The target is the NIF system FeS cluster assembly NifU N-terminal domain-containing protein from unclassified Candidatus Hydrogenedentes.

Target sequence: MNYGSGVEKWVSKAHARKELDRVDGCFEGVNPVCGDSLRFEVKITEGRITGLRWKGYGCPPTLAAAEIITTLAEEKKITELSDITFERIFSELPNLPETSRHAVELALEVFQKAIGNILEGRHCAVTKNLGKLQ

Starting minibinder: RNMLFAFVYGTALIKLWREGDSFILEFEDDRDGEVEIETLRTKDPDEIIRKLRRILRKFGSLTEEERRRVAERFRRAMQ

Predicted structure:
Amino acid sequence: MNYGSGVEKWVSKAHARKELDRVDGCFEGVNPVCGDSLRFEVKITEGRITGLRWKGYGCPPTLAAAEIITTLAEEKKITELSDITFERIFSELPNLPETSRHAVELALEVFQKAIGNILEGRHCAVTKNLGKLQ
Amino acid sequence: RNMLFAFVYGTALIKLWREGDSFILEFEDDRDGEVEIETLRTKDPDEIIRKLRRILRKFGSLTEEERRRVAERFRRAMQ
Repeated sequence: MNYGSGVEKWVSKAHARKELDRVDGCFEGVNPVCGDSLRFEVKITEGRITGLRWKGYGCPPTLAAAEIITTLAEEKKITELSDITFERIFSELPNLPETSRHAVELALEVFQKAIGNILEGRHCAVTKNLGKLQ
Repeated sequence: RNMLFAFVYGTALIKLWREGDSFILEFEDDRDGEVEIETLRTKDPDEIIRKLRRILRKFGSLTEEERRRVAERFRRAMQ
């Protein structure tokens, strides 16, 4: 499947990320149907994201979306993330097929849950089915 | 060529491509400018999986179950 040059560019940028020396919150999501796996790890200093990275495997659009989110969210205050939307992420992936929209949704959901863990005082959580978290 | 699948762990990136009848597995690990690169091109999916499993053993924090799951997904992507 051809996902467009944007996906290839964004996935290829991911290898440059250094290990975090501290993780204040994380979340790992696995899509039970296709088996894609994504984990976000977040470091917060004085209410600001001072470290953000992801690990995972899957179809290229999922990983591309994770890298886009990382670029948009780095150095922002944890209370100022409202502009990181599906539409904003999707705008970085021109010509992405409609059948791949779920990949962007997965990446955004995993990120939002990692942030939610920090806000609720939890460290990390893992789920096997992101669509069934209630 | 078309990217079929990828794996990211720490500073390491593994990409799987299809080009015609061949598969290409690319491994790159960039630790502050100290770059390690391994590439394999083959028509044989089993050769891709053997190379991949050898690469995955470099990541000591992965369990054998996790390595098997990753390998299974790469194999499925080649089907």

All structures and binding outcomes here are computed, not measured.

## Step 1

Q: Evaluate binder phenylalanine 7 to glutamate and arginine 73 to isoleucine: better, worse or equivalent? Both original residues rest on target Tyr57. Arg73 also forms a salt bridge with target Asp36 and hydrogen bonds to the Cys34 and Gly35 backbone.

A: Predicted to be far worse, with no reliable bound pose. Isoleucine cannot make arginine's polar bonds, and glutamate probably suits an aromatic surface poorly. The starting design remains the current lead.

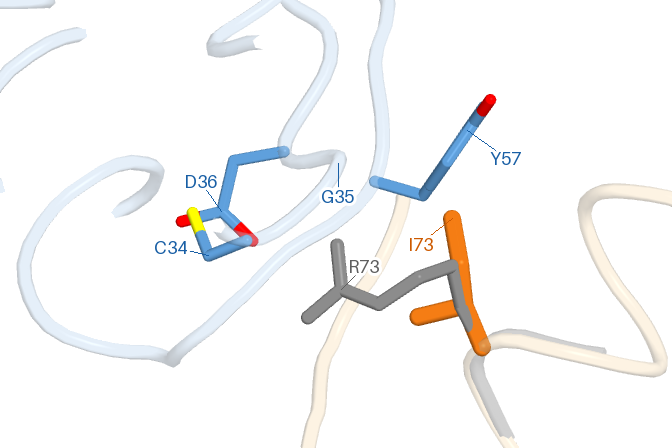
Arginine 73 to isoleucine, overlaid on the earlier pose near target Cys34, Asp36 and Tyr57, with the old side chain gray, the new orange and target residues blue. Here and below, any dashes link polar atoms that lie close in one sampled model; the text goes by what most predictions agree on, which may be fewer bonds.

## Step 2

Q: Would binder leucine 13 to glutamate, aspartate 32 to leucine, arginine 69 to glutamate and arginine 73 to histidine help or hurt? Leu13 contacts target Ser12 and His15, Asp32 pairs with target Lys18, Arg69 grazes target Tyr57, and Arg73 bridges to target Asp36.

A: Hurt badly, the model predicts, and no dependable pose emerges. Removing the binder's half of both salt bridges is a plausible cause.

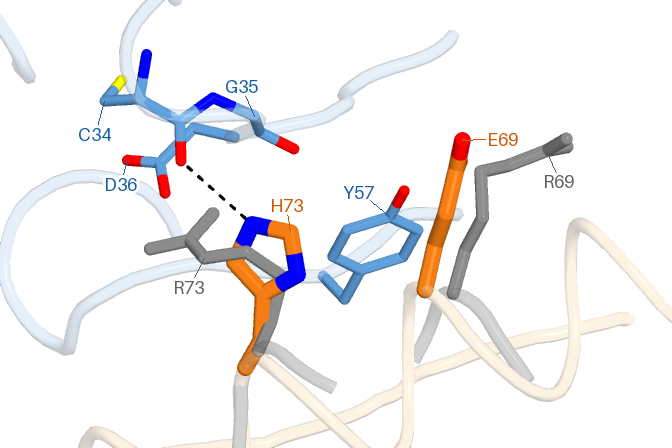
Arginine 73 to histidine and arginine 69 to glutamate, near target Asp36 and Tyr57.

## Step 3

Q: Binder threonine 11 to asparagine and arginine 41 to glutamate: good idea or bad? Thr11, in a loop, brushes target His15 and Arg17. Arg41 has no lasting target contact.

A: Good idea; predicted affinity rises, and this becomes the current lead. Asn11 brushes the same residues, Glu41 makes no lasting contact, and binder Lys15 now meets target Val11. These small differences do not clearly explain the gain.

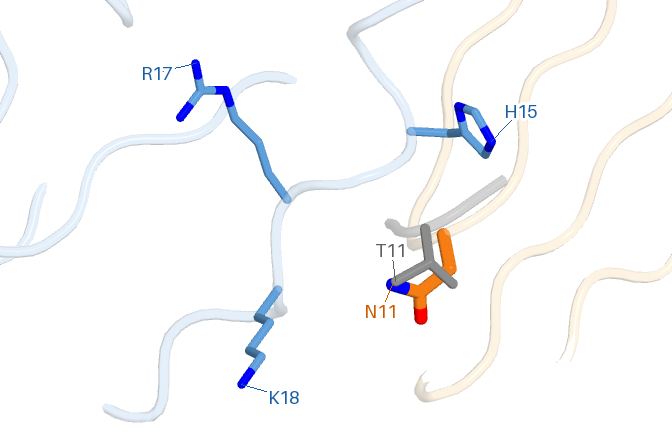
Threonine 11 to asparagine, near target His15, Arg17 and Lys18.

## Step 4

Q: Evaluate binder asparagine 2 to tyrosine, asparagine 11 to aspartate, arginine 69 to valine and arginine 73 to threonine. The first three lightly touch the target's N-terminus, His15 and Tyr57, respectively, while Arg73 bonds to target Cys34, Gly35 and Asp36.

A: A worse binder, as modelled. Tyr2 gains target Met1 and Asp11 a backbone hydrogen bond to target His15, but Thr73 keeps only its contact with target Gly35. Losing arginine's reach and charge probably outweighs the additions.

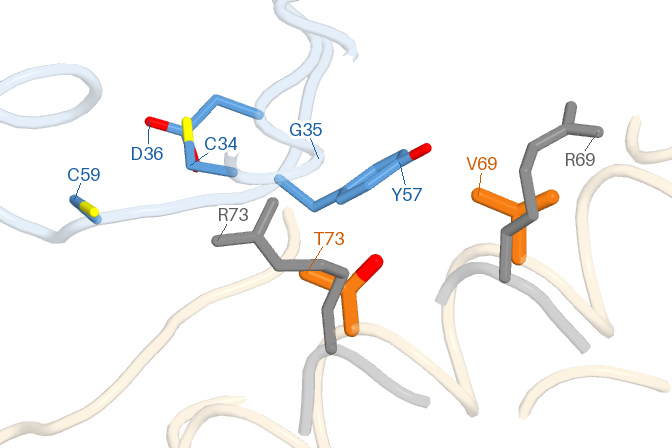
Arginine 73 to threonine and arginine 69 to valine, near target Gly35, Asp36 and Tyr57.

## Step 5

Q: Would binder alanine 6 to isoleucine and glutamate 28 to serine help or hurt? Ala6, on the first strand, pairs backbone to backbone with target Gly58. Glu28 hydrogen bonds to target His15.

A: Hurt, by a large predicted margin. Ile6 keeps the pairing and reaches target Val11 and Leu63, but binder Met3 leaves target Glu8 and binder Tyr9 leaves target Lys55. The extra bulk may unseat the strand. Ser28 also loses the histidine bond.

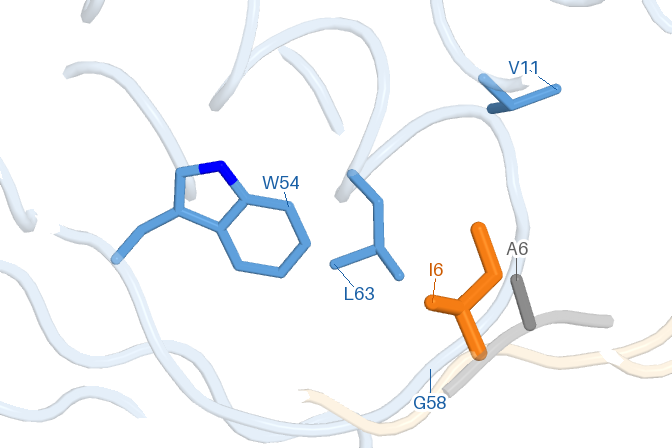
Alanine 6 to isoleucine, near target Val11, Gly58 and Leu63.

## Step 6

Q: Binder glutamate 28 to serine and arginine 73 to histidine: good idea or bad? Glu28 bonds to target His15, and Arg73 to target Asp36 and the neighboring backbone.

A: Bad idea; predicted binding drops sharply. Ser28 only skims the histidine. His73 still lies against target Gly35 and Tyr57 but makes none of arginine's bonds, suggesting that packing alone is insufficient here.

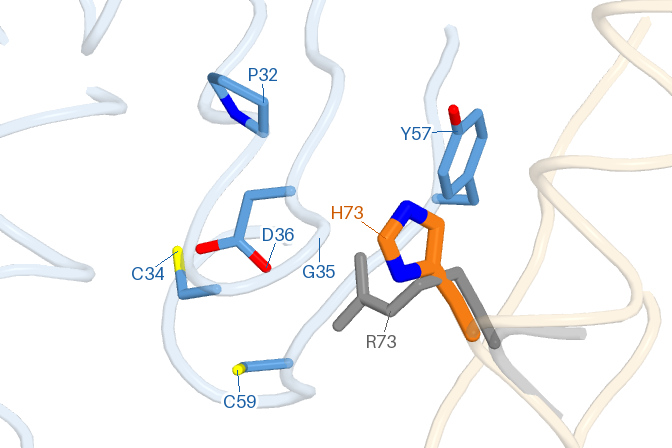
Arginine 73 to histidine, near target Gly35, Asp36 and Tyr57.

## Step 7

Q: Evaluate binder phenylalanine 7 to methionine and valine 70 to isoleucine. Both sit against target Tyr57, one from the first strand and one from the second helix.

A: A better binder in the prediction, and now the current lead. Both new residues keep that contact. Flexible methionine and the larger isoleucine may fit the ring more snugly together. The gain comes even though binder Glu28's bond to target His15 disappears.

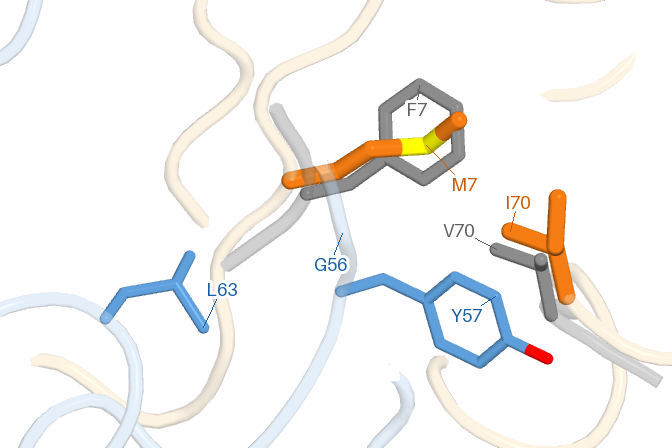
Phenylalanine 7 to methionine and valine 70 to isoleucine, beside target Tyr57.

## Step 8

Q: Would binder leucine 13 to valine and glycine 60 to aspartate help or hurt? Leu13, on the second strand, contacts target Ser12. Gly60 lies in a loop without lasting target contact.

A: Hurt greatly, by prediction. Val13 only grazes target Ala14 and Ala16, and binder Lys15 loses target Val11 and Ser12. Valine may seat differently, or Asp60 may strain a loop suited to glycine; the contacts do not settle which.

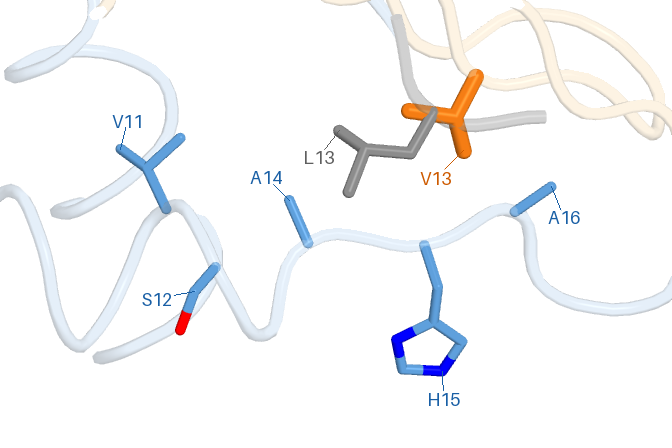
Leucine 13 to valine, near target Ser12, Ala14 and Ala16.

## Step 9

Q: Binder alanine 6 to isoleucine and tyrosine 9 to serine: good idea or bad? Ala6 pairs with the target Gly58 backbone, and Tyr9 lies against target Lys55.

A: Bad idea; computed binding falls steeply. Ser9 largely gives up the lysine. Ile6 reaches target Val11, Pro60 and Leu63, while binder Met3 again leaves target Glu8. The repetition suggests crowding, although isoleucine is never tested alone.

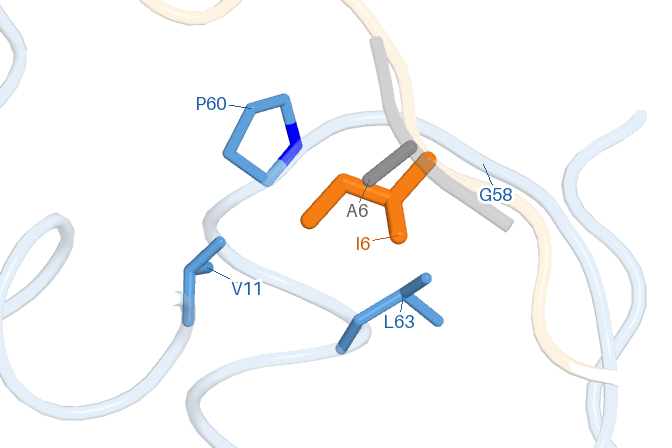
Alanine 6 to isoleucine, near target Val11, Pro60 and Leu63.

## Step 10

Q: Evaluate binder asparagine 2 to glutamate, leucine 4 to threonine, leucine 13 to isoleucine and phenylalanine 74 to alanine. Asn2 brushes the target's N-terminus, Leu4 grazes target Pro60, Leu13 contacts target Ser12, and Phe74 has no lasting target contact.

A: Predicted to be better, so all four carry forward in the current lead. Glu2 settles against target Asn2, and Ile13 against target Val11 and His15. Binder Arg76 gains a hydrogen bond to the target Cys34 backbone, perhaps because the smaller Ala74 lets the helix adjust. No single replacement can take the credit.

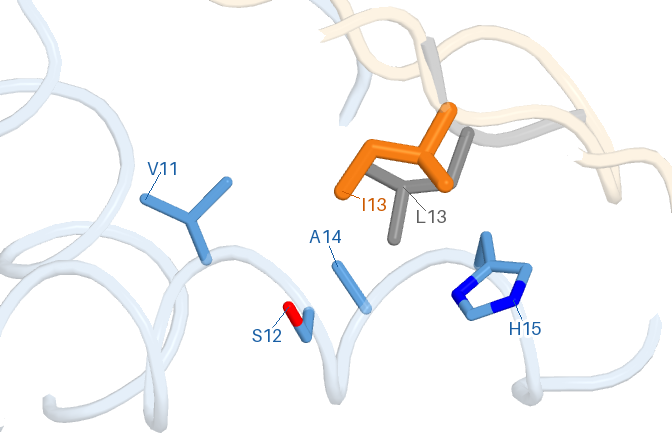
Leucine 13 to isoleucine, near target Val11, Ser12 and His15.

## Step 11

Q: Would binder glutamate 2 to aspartate, isoleucine 13 to alanine, lysine 15 to leucine and isoleucine 70 to valine help or hurt? On the target, Glu2 contacts Asn2, Ile13 contacts Val11 and His15, Lys15 bonds to Ser12, and Ile70 contacts Tyr57.

A: Neither, really; predicted binding holds steady and the current lead stays. Asp2 adds target Met1, Ala13 keeps target His15, Val70 keeps target Tyr57, and Leu15 loses the hydrogen bond. These positions seem fairly tolerant, though opposing effects could cancel.

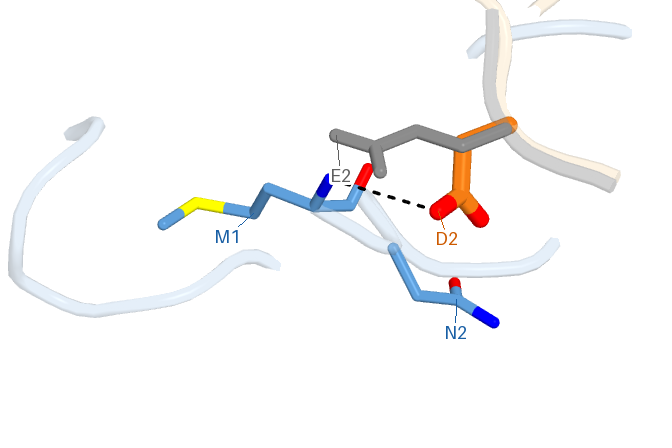
Glutamate 2 to aspartate, beside target Met1 and Asn2.

## Step 12

Q: Binder methionine 7 to isoleucine and valine 8 to threonine: good idea or bad? Met7 contacts target Tyr57. Val8 rests on target Trp54 and pairs with the target Gly56 backbone.

A: Bad idea, with a large predicted loss. Those contacts survive, but binder Met3, Tyr9 and Ile13 each lose a partner. Threonine's hydroxyl may suit the tryptophan surface poorly, or branched isoleucine may reposition the strand.

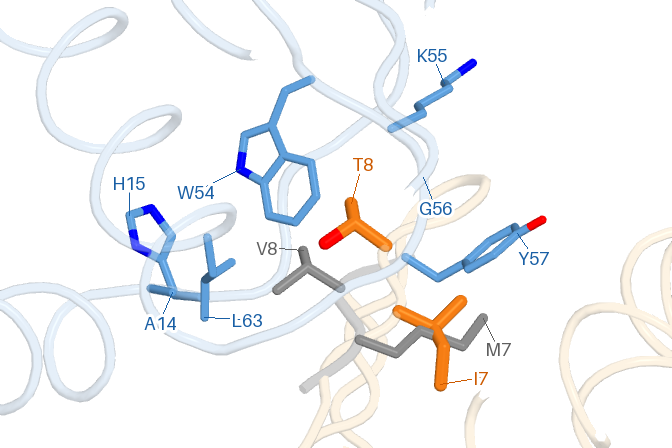
Valine 8 to threonine and methionine 7 to isoleucine, near target Trp54, Gly56 and Tyr57.

## Step 13

Q: Evaluate binder tryptophan 17 to glutamine and arginine 73 to tryptophan. Trp17 lies against target Glu8. Arg73 bonds to the target Cys34 backbone and bridges to target Asp36.

A: Far worse, as computed. Gln17 hydrogen bonds to target Glu8, while Trp73 packs broadly and hydrogen bonds to both of arginine's partners. A neutral ring probably cannot substitute for the salt bridge, though losing the aromatic surface of Trp17 may also matter.

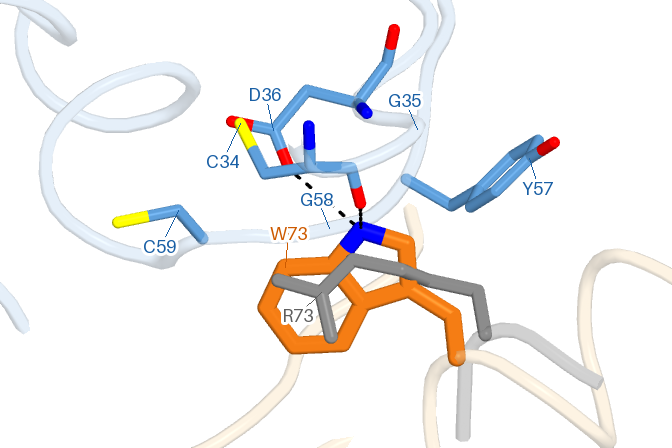
Arginine 73 to tryptophan, near target Cys34, Asp36 and Tyr57.

## Step 14

Q: Would binder arginine 1 to lysine, valine 8 to alanine, isoleucine 70 to lysine and arginine 73 to histidine help or hurt? Arg1 has no lasting partner; the others engage target Trp54, Tyr57 and Asp36, respectively.

A: Hurt severely in the prediction, and the pose moves. Ala8 still meets target Trp54, but Lys70 leaves target Tyr57 and His73 retains only that ring. Losing hydrophobic cover and the salt bridge together likely loosens the helix's hold.

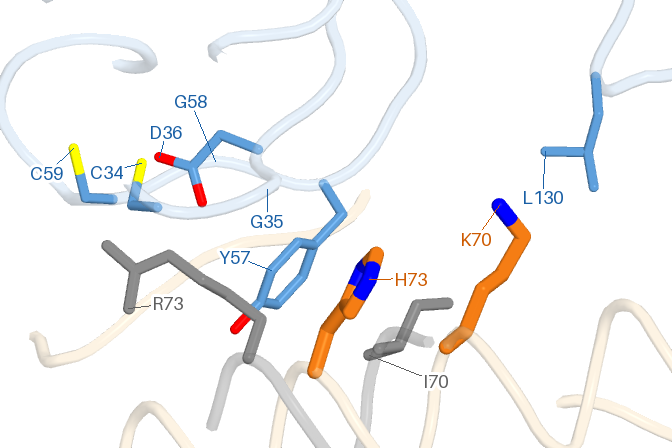
Arginine 73 to histidine and isoleucine 70 to lysine, near target Asp36 and Tyr57.

## Step 15

Q: Binder phenylalanine 5 to glycine and glutamate 28 to glutamine: good idea or bad? Phe5 covers target Tyr57 and Gly58, and Glu28 again bonds to target His15.

A: Bad idea; modelled binding drops a long way and the binder shifts. Gly5 scarcely reaches the tyrosine, and Gln28 bonds to the target Ala16 backbone instead. Glycine removes the ring and makes the strand more flexible, both plausible costs.

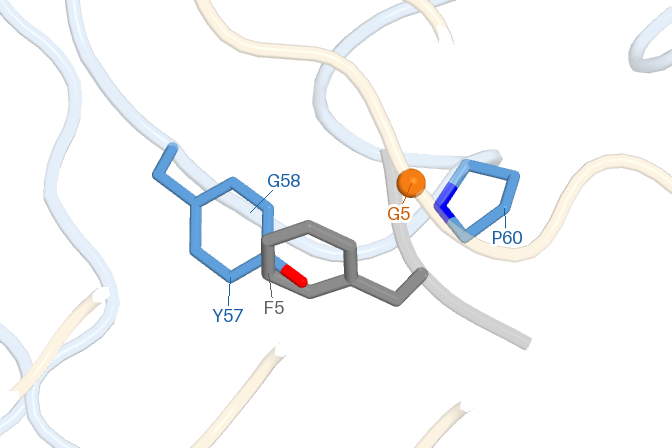
Phenylalanine 5 to glycine, near target Tyr57, Gly58 and Pro60.

## Step 16

Q: Evaluate binder phenylalanine 5 to histidine, alanine 6 to valine, isoleucine 13 to leucine and lysine 15 to serine. Phe5 and Ala6 engage target Tyr57 and Gly58, Ile13 contacts target Val11 and His15, and Lys15 bonds to target Ser12.

A: Predicted to be worse. His5 keeps the ring contacts, Val6 reaches target Val11, Pro60 and Leu63, Leu13 keeps only target His15, and Ser15 loses contact. Since step 11 tolerates changes at binder positions 13 and 15, the more polar ring and the bulkier Val6 are the likelier causes.

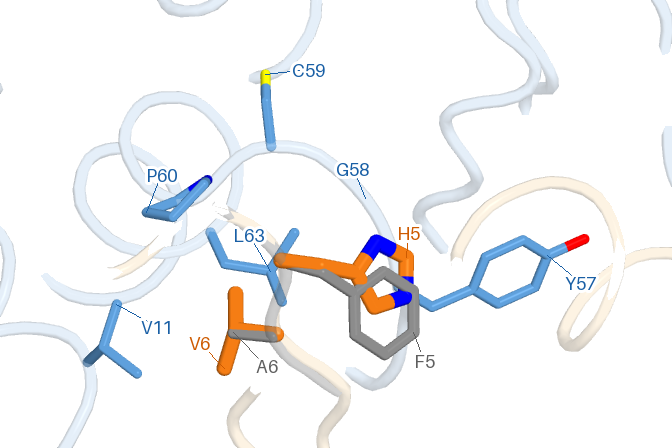
Alanine 6 to valine and phenylalanine 5 to histidine, near target Val11, Tyr57 and Leu63.

## Step 17

Q: Would binder arginine 1 to methionine and phenylalanine 5 to tyrosine help or hurt? Arg1 has no lasting target contact, and Phe5 covers target Tyr57 and Gly58.

A: Hurt, and the predicted loss is large. Tyr5 has the same partners and Met1 has none, so the contacts offer no explanation. The added hydroxyl may be poorly accommodated, but an effect of Met1 cannot be excluded.

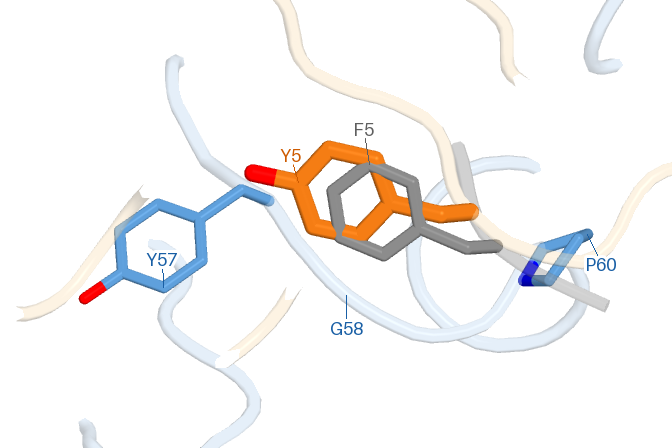
Phenylalanine 5 to tyrosine, near target Tyr57, Gly58 and Pro60.

## What the target wants

The best design overall comes from step 10 and includes the replacements from steps 3 and 7. It is predicted to bind far better than the start, with a confidently modelled interface.

Final sequence: REMTFAMVYGNAIIKLWREGDSFILEFEDDRDGEVEIETLETKDPDEIIRKLRRILRKFGSLTEEERRRIAERARRAMQ

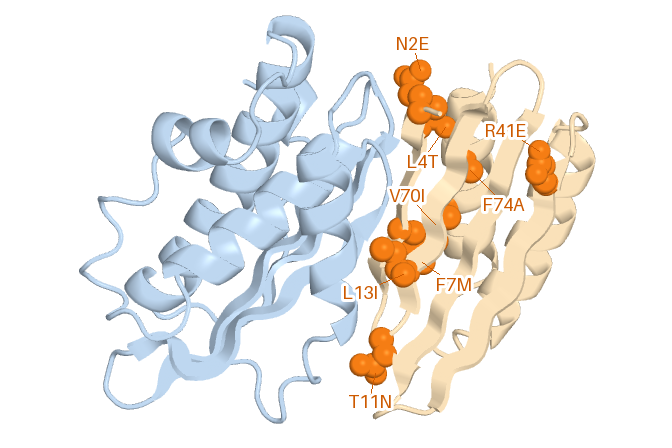
The final complex, with the target pale blue, the binder pale orange and side chains that differ from the start as orange spheres.

Because replacements always come in groups, preferences at single positions are inferences. The predictions favor a binder strand whose positions 6 and 8 pair with the backbone of target Gly58 and Gly56. Along it, they favor small alanine at 6, valine at 8 against target Trp54, and tyrosine at 9 against target Lys55. Target Tyr57 is best served by nonpolar neighbors: phenylalanine at binder position 5, methionine at 7, and isoleucine or valine at 70.

On the binder's helix, the predictions favor Arg73 for its salt bridge to target Asp36, with Arg76 joining it at the target Cys34 backbone. Every variant lacking Arg73 fares worse. Binder Trp17 against target Glu8 and binder Glu28 near target His15 also seem worth keeping, while binder positions 2, 13 and 15 allow some variation.

The predictions disfavor extra bulk at binder position 6, polar residues at 5, 7, 8 or 70, and trading the charge at 73 for more packing.